# Side-chain edits in a minibinder against a Heyndrickxia WLM domain-containing protein

The target is a WLM domain-containing protein from Heyndrickxia.

Target sequence: MDKGDRGILQIREMATELLKNAGCTAHLKIKKQFPGGRLVGGKYHPHTDTITLYIETIRRQCELLFGSCEWFLPYATIVLAHEIGHAMDENLPLLSAAFEESGHLPEKQALALTIEQNAWDFAGQLIPVHLEPLFQKIMDESLSAYRQPVMAGAY

Starting binder: MTLEELRELAERANRPLPFVFDYYDGESGYFDPYDILAYAVAFAEGDDDLDDDERRAAEEFLAAQ

Predicted starting complex, target first:
């Protein structure tokens, strides 16, 4: 059994427990990498109520942020908690509709930031206290992207 | 839009945002532009890892160009 298989088994065990503890009925999909080389560790698809984790992308993010894969499972746990935050956000349909209808870039950026902040706020309620330092660093890195000025080509 | 132009746009968009956790709502038309560009690059390169929603989003984006 190679290291990849054991890592996937650990992810599945962690995910089953976290989804249950959150009361989240979203479907879980595990894929290797996010398409097109983009570093997206997890994604929630509202219309299919599906969370996807991209395991090799998560491993790469962990290496870039912390210098090693030592924190791989805690990192994946925090990514999943964030996607559960999207799945459990009752305001997501209204916020995403407002984002789509907006023709104003600063408004779109503020809506995107609100959507992501809501997910991180919920995720913070799921994370064990001993992971809080990791959680804060990962959250800050993620949110920094939504706090930067957005150029017209981005939206 | 050429494939080279698409790749450059996707690379430029991705450069300032290396760590993203996100969602996509294909039916409402909402999308993270970085995800859509990545799907479009993958679709144009013949990547068969795209699921039906990702492929549709890429096709819709490319058709609008």
């Amino acid at each position: 059994m190679d290291k990849g298989d054991r890592g996937i088994l650990q992810i599945r065990e962690m995910a089953t427990e976290l989804l249950k503890n959150a009361g989240c009925t979203a479907h879980l999909k595990i894929k290797k990498q996010f398409p097109g080389g983009r570093l997206v560790g997890g994604k929630y698809h509202p219309h299919t109520d599906t969370i996807t984790l991209y395991i090799e992308t998560i491993r790469r993010q962990c290496e870039l942020l912390f210098g090693s894969c030592e924190w791989f499972l805690p990192y994946a746990t925090i990514v999943l908690a964030h996607e559960i935050g999207h799945a459990m956000d009752e305001n997501l349909p209204l916020l995403s509709a407002a984002f789509e209808e907006s023709g104003h870039l600063p408004e779109k950026q503020a809506l995107a930031l609100t959507i992501e902040q809501n997910a991180w706020d919920f995720a913070g309620q799921l994370i064990p206290v001993h992971l809080e330092p990791l959680f804060q660093k990962i959250m800050d890195e993620s949110l920094s992207a939504y706090r930067q000025p957005v150029m017209a080509g981005a939206y | 839009m050429t494939l080279e132009e698409l790749r450059e746009l996707a690379e430029r968009a991705n450069r300032p945002l290396p760590f993203v956790f996100d969602y996509y709502d294909g039916e409402s038309g909402y999308f993270d532009p970085y995800d859509i560009l990545a799907y479009a690059v993958a679709f144009a390169e013949g990547d068969d890892d795209l699921d039906d929603d990702e492929r549709r989003a890429a096709e819709e984006f490319l058709a609008a160009q």

All structures and outcomes here are computed predictions, not laboratory measurements.

## Variant 1

Three edits are made to the binder: alanine 10 to valine, aspartate 22 to glutamate and tyrosine 24 to glycine. Ala10 has no steady partner, Asp22 lies near the target's like-charged Glu116, and Tyr24 rests on target Lys43.

With these edits introduced, predicted affinity rises, and the variant becomes the current lead. Val10 meets target Arg38, while Glu22 forms a salt bridge with that arginine and touches target Val40. Gly24 keeps the backbone hydrogen bond to target Tyr44. The longer acid plausibly reaches a better electrostatic setting, though no edit is tested alone.

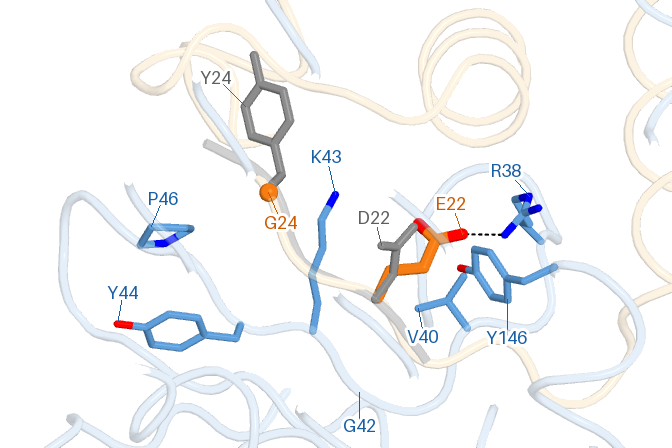
Aspartate 22 to glutamate and tyrosine 24 to glycine (old side chains gray, new orange), with target Arg38, Lys43 and Tyr44 in blue. Throughout, dashed lines are the polar contacts of just the one model drawn; the text follows the consensus of the predictions, so the two can differ.

## Variant 2

Proline 18 and tyrosine 23 both change to phenylalanine. The Pro18 backbone bonds to target Gln61, and Tyr23 sits among target Tyr44, His86, Leu92 and Ile115.

The pair has no clear effect on predicted binding, so the lead stands. Phe18 trades the bond for contact with target Leu39. Phe23 keeps the same neighbors, suggesting that the hydroxyl is dispensable.

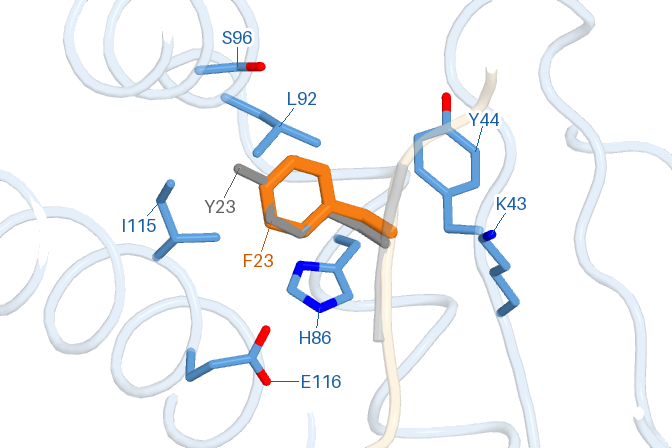
Tyrosine 23 to phenylalanine, among target Tyr44, His86, Leu92 and Ile115.

## Variant 3

The edit is phenylalanine 31 to tryptophan, at a loop position that only grazes target Lys43.

It leaves predicted affinity about as it is and is not kept. Trp31 reaches target Phe99, but binder Tyr30 loses target Glu100, so gain and loss may cancel.

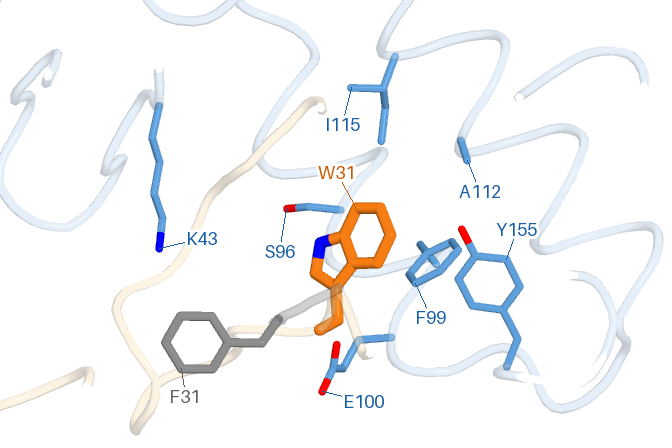
Phenylalanine 31 to tryptophan, near target Lys43, Phe99 and Glu100.

## Variant 4

Leucine 17, a loop residue resting on target Ala145, changes to asparagine.

This edit is predicted to be highly beneficial for binding, and the variant becomes the current lead. Asn17 still touches Ala145, while binder Phe19 gains target Gln61 and Leu64, and binder Phe21 gains target Gly41. The benefit may be indirect: asparagine accepts backbone shapes that leucine disfavors, which could help seat the nearby rings.

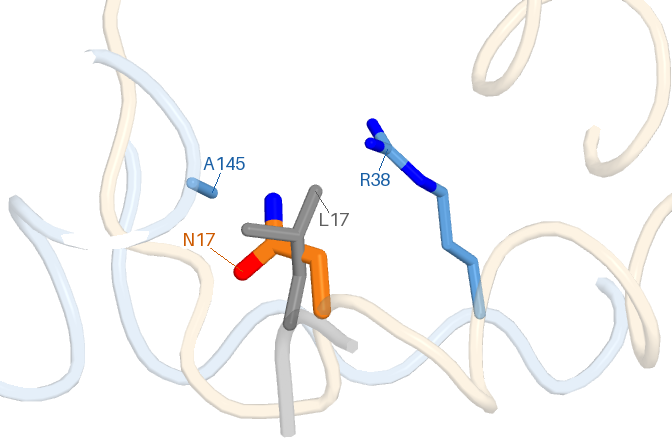
Leucine 17 to asparagine, with target Arg38 and Ala145.

## Variant 5

The edits are glutamate 22 to aspartate and aspartate 25 to tyrosine. In the current lead, Glu22 bridges target Arg38 and Lys43, and Asp25 touches target His45 and His47.

Carrying both, the binder is predicted to bind far worse, and they are dropped. Asp22 makes neither salt bridge, probably for lack of reach. Tyr25 gives up a hydrogen bond to the His47 backbone and moves to target Ser96 and Phe99. Either change could be responsible.

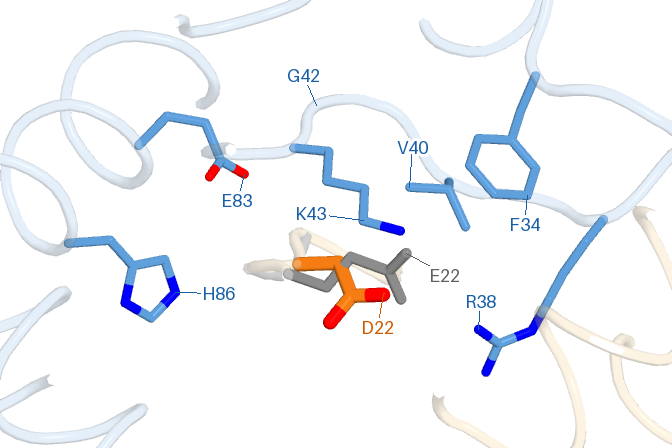
Glutamate 22 to aspartate, with target Arg38, Val40 and Lys43.

## Variant 6

Tyrosine 30, which lies against target Phe99 and Glu100, changes to arginine.

Under this edit, the modelled interface becomes neither stronger nor weaker, and the lead stands. Arg30 touches Glu100 without forming a salt bridge and leaves Phe99, so the ring contact seems to contribute little.

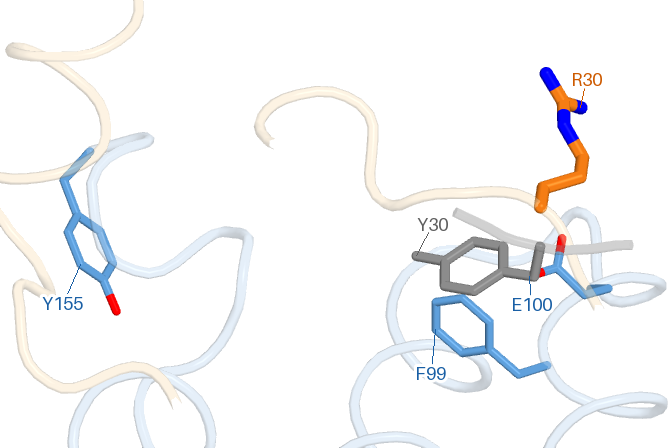
Tyrosine 30 to arginine, beside target Phe99 and Glu100.

## Variant 7

This variant changes glutamate 11 to lysine, aspartate 35 to isoleucine and aspartate 51 to leucine. Glu11 has no steady contact, Asp35 pairs with target Arg38 and Lys43, and Asp51 with target Lys29 and Lys31.

With these introduced, predicted affinity falls, and none is kept. Lys11 finds no partner, Ile35 retains only target Phe34, and Leu51 scarcely reaches the lysines. Removing acids from a basic surface is the likely cost.

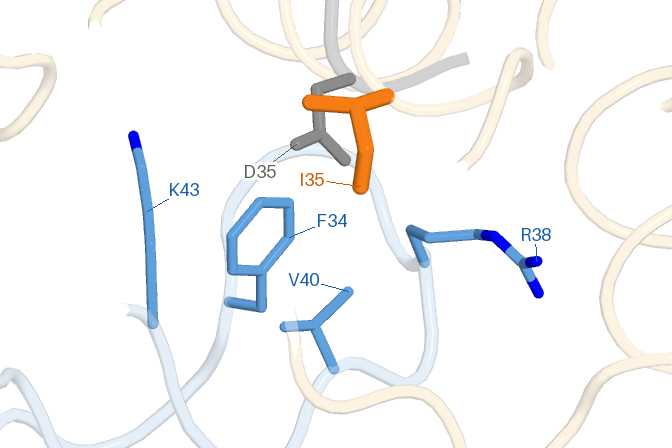
Aspartate 35 to isoleucine, with target Phe34, Arg38 and Lys43.

## Variant 8

The edits are valine 20 to isoleucine, tyrosine 23 to isoleucine and tyrosine 34 to tryptophan. On the target, Val20 touches Arg38 and Val40, Tyr23 the pocket around His86, and Tyr34 both Arg38 and Ala154.

The combination is strongly unfavorable for predicted binding and is set aside. Ile20 adds target Leu39, Trp34 loses Ala154, and Ile23 exchanges target Tyr44 and Ile115 for Pro46. A branched side chain may fill that pocket less well than a ring, though the other edits could contribute.

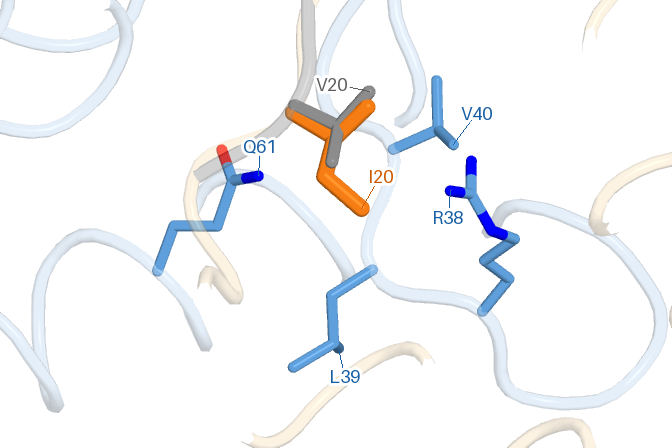
Valine 20 to isoleucine, along target Arg38, Leu39 and Val40.

## Variant 9

Glutamate 22 changes to tyrosine and glycine 24 to glutamate. Glu22 pairs with target Arg38 and Lys43, while Gly24 bonds to the backbone of target Tyr44.

These edits greatly weaken predicted affinity and are discarded. Tyr22 keeps its backbone bonds but cannot form salt bridges. Glu24 pairs with Lys43, yet binder Asp25 loses its bond to target His47. An acid at 24 apparently cannot stand in for one at 22.

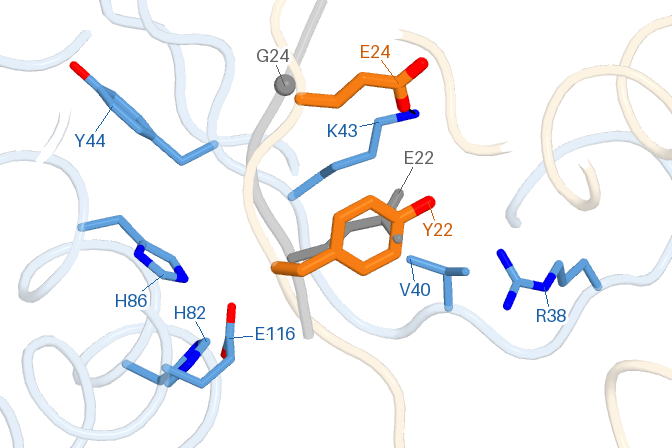
Glutamate 22 to tyrosine and glycine 24 to glutamate, with target Arg38, Lys43 and Tyr44.

## Variant 10

The edits are tyrosine 34 to aspartate and aspartate 51 to glutamate. Tyr34, in the second helix, touches target Arg38 and Ala154, and Asp51 pairs with target Lys29 and Lys31.

Together they are predicted to benefit binding, and the variant becomes the current lead. Asp34 adds a salt bridge to Arg38, and Glu51 keeps both lysines. Better charge matching is a reasonable explanation, although the two contributions cannot be separated.

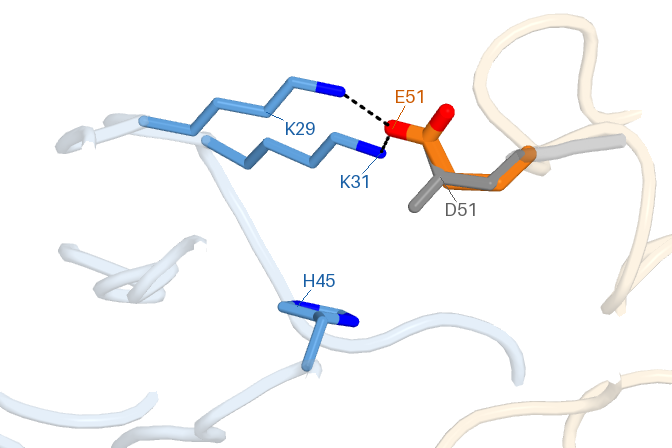
Aspartate 51 to glutamate, with target Lys29 and Lys31.

## Variant 11

Glutamate 22 changes to alanine, glutamate 27 to glutamine and phenylalanine 31 to alanine. Glu22 bridges target Arg38 and Lys43, Glu27 touches target His47, and Phe31 brushes Lys43.

Carrying these edits, the binder is expected to bind far worse than the current lead, which stays. Gln27 gains a hydrogen bond to His47, and Ala31 has no steady partner. Ala22 loses both salt bridges and the backbone bonds to target Tyr44 and Glu83, plausibly the main damage.

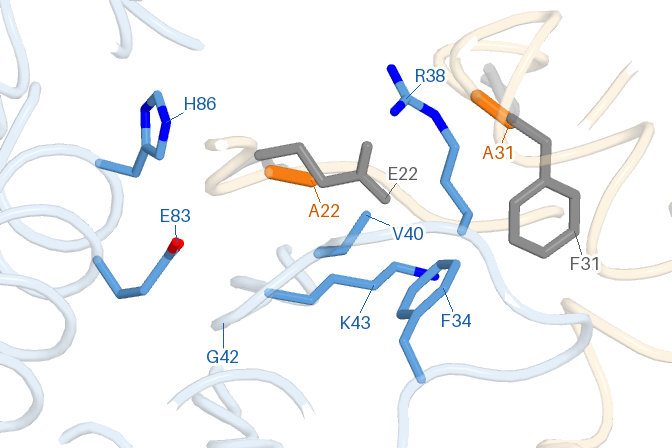
Glutamate 22 and phenylalanine 31 to alanine, with target Arg38, Lys43 and Glu83.

## Variant 12

The edits are valine 20 to alanine and tyrosine 23 to tryptophan. Val20 lies on target Arg38 and Val40, and Tyr23 occupies the target's His86 pocket.

Under them, the computed interface is about as strong as before, and neither is kept. Ala20 loses Arg38 but holds its backbone bonds to target Leu39 and Gly41. Trp23 gains target Ala112 while losing Tyr44 and Ser96. The pocket appears to accept a larger ring.

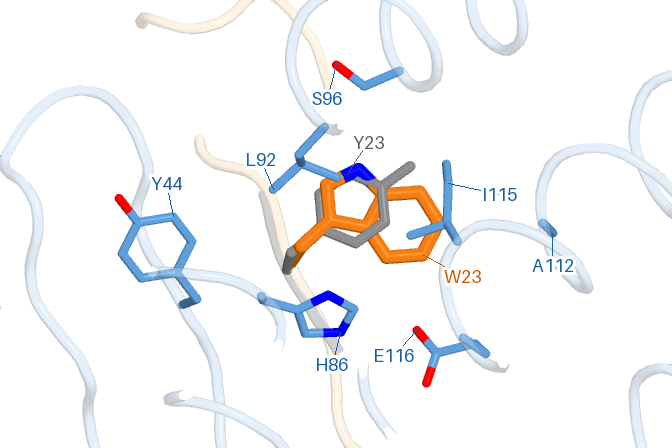
Tyrosine 23 to tryptophan, among target His86, Leu92, Ala112 and Ile115.

## Variant 13

Tyrosine 39 changes to phenylalanine. From the second helix, it covers target Phe34 and Pro35 and hydrogen bonds to target Lys43.

With this edit introduced, predicted affinity holds steady, and the lead is unchanged. Phe39 keeps the packing without the bond, suggesting that the hydroxyl adds little.

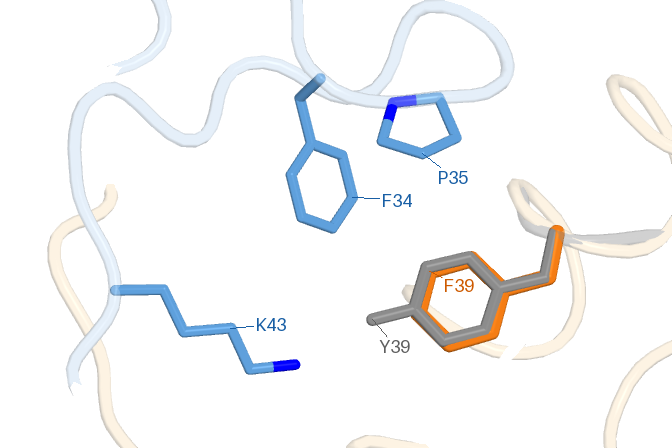
Tyrosine 39 to phenylalanine, with target Phe34, Pro35 and Lys43.

## Variant 14

Valine 20 changes to asparagine and aspartate 35 to alanine. Val20 touches target Arg38 and Val40, and Asp35 pairs with target Arg38 and Lys43.

The predicted effect on binding is strongly unfavorable, and both are dropped. Asn20 adds a bond to the backbone of target Leu39 but leaves Val40, and Ala35 forfeits the salt bridges. Binder Phe21 also loses target Gly41, Gln61 and Tyr75, so looser packing may compound the lost charge.

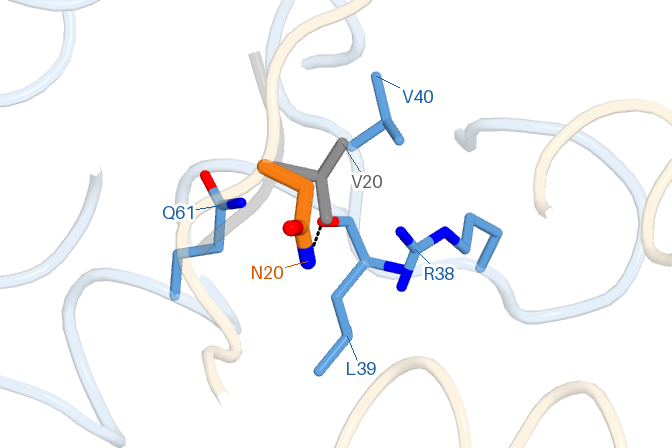
Valine 20 to asparagine, along target Arg38, Leu39 and Val40.

## Variant 15

The edits are tyrosine 30 to valine and aspartate 35 to asparagine. Tyr30 touches target Phe99 and Glu100, and Asp35 bridges target Arg38 and Lys43.

They weaken predicted affinity and are not kept. Val30 retains Phe99, while Asn35 touches only target Phe34. Because asparagine nearly matches aspartate in shape, the missing charge is the likelier cause.

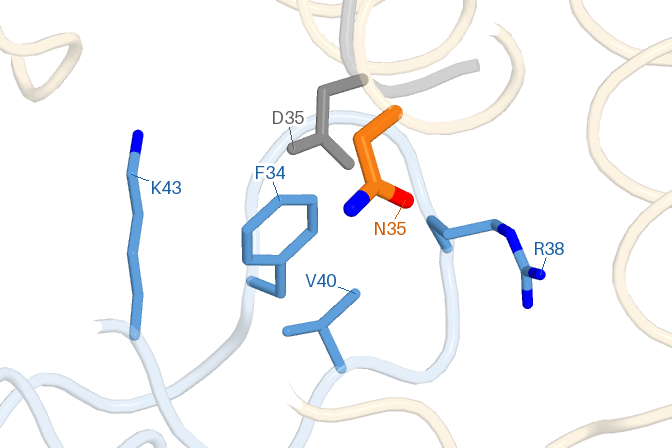
Aspartate 35 to asparagine, with target Phe34, Arg38 and Lys43.

## Variant 16

Phenylalanine 31 changes to methionine and aspartate 49 to arginine. Phe31 skims target Lys43, and Asp49 contacts target Lys31, partly through a backbone hydrogen bond.

Relative to the current lead, which stands, the pair is predicted to be neutral for binding. Met31 has no steady contact and Arg49 hardly meets Lys31, so both positions seem peripheral.

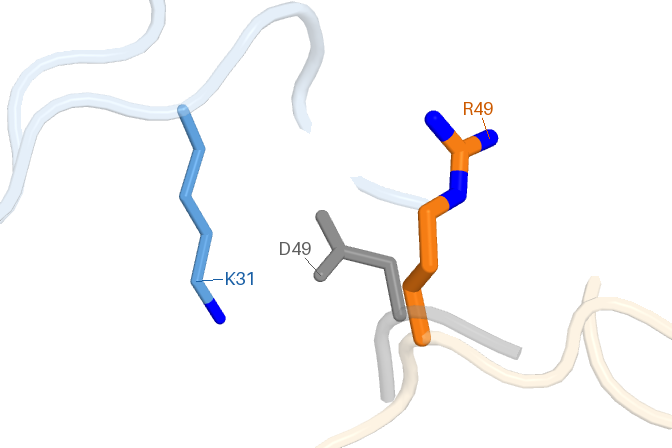
Aspartate 49 to arginine, near target Lys31.

## Variant 17

Glutamate 54 changes to phenylalanine. This third-helix residue makes only glancing contact with target Pro35, His45 and Tyr54.

Carrying the edit, the binder is predicted to bind far worse, and the lead stays. The variant cannot be placed reliably on the target, so contacts do not explain the result.

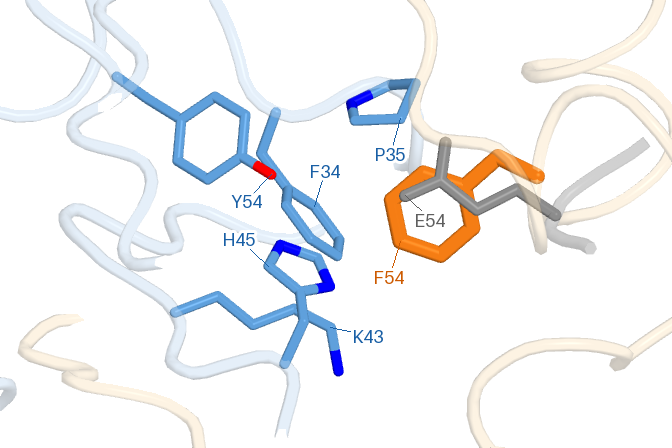
Glutamate 54 to phenylalanine, with target Pro35, His45 and Tyr54.

## Variant 18

The edits are tyrosine 23 to isoleucine, alanine 38 to asparagine and valine 41 to tyrosine. Tyr23 fills the target's His86 pocket, while Ala38 and Val41 rest on target Gly36.

Under these edits, the modelled interface becomes much weaker, and all are discarded. Ile23 loses target Tyr44 and Ser96, Asn38 bonds to the backbone of target Arg38, and Tyr41 only grazes Gly36. Binder Asn14 loses its bonds to target Gly37 and Leu39. Both the missing ring and added bulk in the helix may matter.

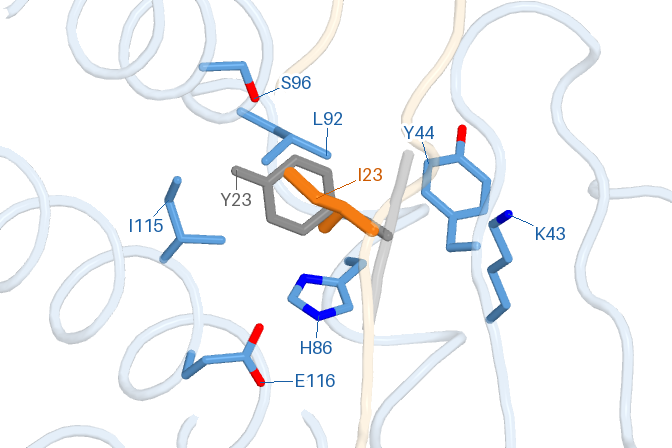
Tyrosine 23 to isoleucine, among target Tyr44, His86, Leu92 and Ser96.

## Variant 19

Tyrosine 23 changes to tryptophan and serine 28 to asparagine. Tyr23 sits in the target's His86 pocket, and Ser28 touches target Pro46.

With both introduced, predicted affinity is essentially unchanged, and the lead stands. Trp23 trades target Tyr44 for Ala112, and Asn28 largely leaves Pro46. Again, a different ring seems to serve at 23.

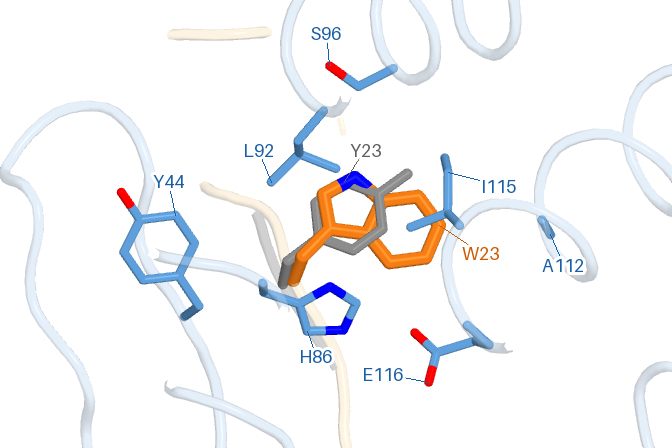
Tyrosine 23 to tryptophan, with target His86, Ser96, Ala112 and Ile115.

## What the predictions favor

The best design is variant 10, predicted to bind far better than the start. It carries Val10, Asn17, Glu22, Gly24, Asp34 and Glu51.

Final binder: MTLEELRELVERANRPNPFVFEYGDGESGYFDPDDILAYAVAFAEGDDDLEDDERRAAEEFLAAQ

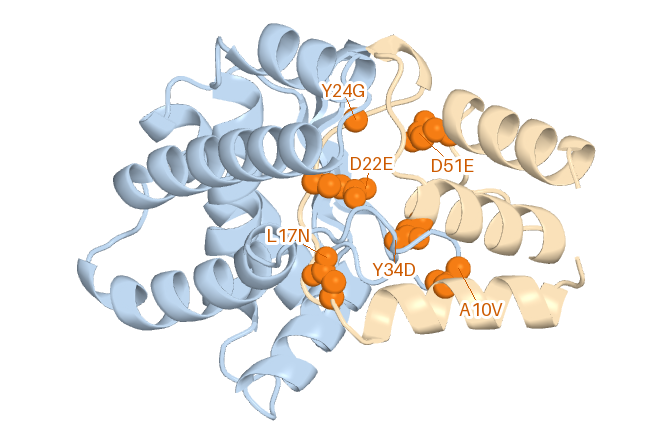
The final complex, with the target pale blue, the binder pale orange and side chains that differ from the start as orange spheres.

The predictions favor a binder loop whose backbone, at positions 20 to 24, pairs with the target between Leu39 and Tyr44. Binder Phe19 and Phe21, never edited, lie against largely hydrophobic target surfaces, and asparagine at 17 appears to seat them better than leucine. Position 23 accepts tyrosine, phenylalanine or tryptophan.

They also favor acids facing the target's basic residues: binder Glu22 and Asp35 toward Arg38 and Lys43, Asp34 toward Arg38, and Glu51 toward Lys29 and Lys31. Binder positions 30, 31 and 49 appear more tolerant, and the ring at 39 needs no hydroxyl.

The edits to avoid are shortening or neutralizing binder Glu22, removing the charge at 35, and placing isoleucine at 23, though each warning rests on combined edits. Phenylalanine at 54 is strongly disfavored on its own.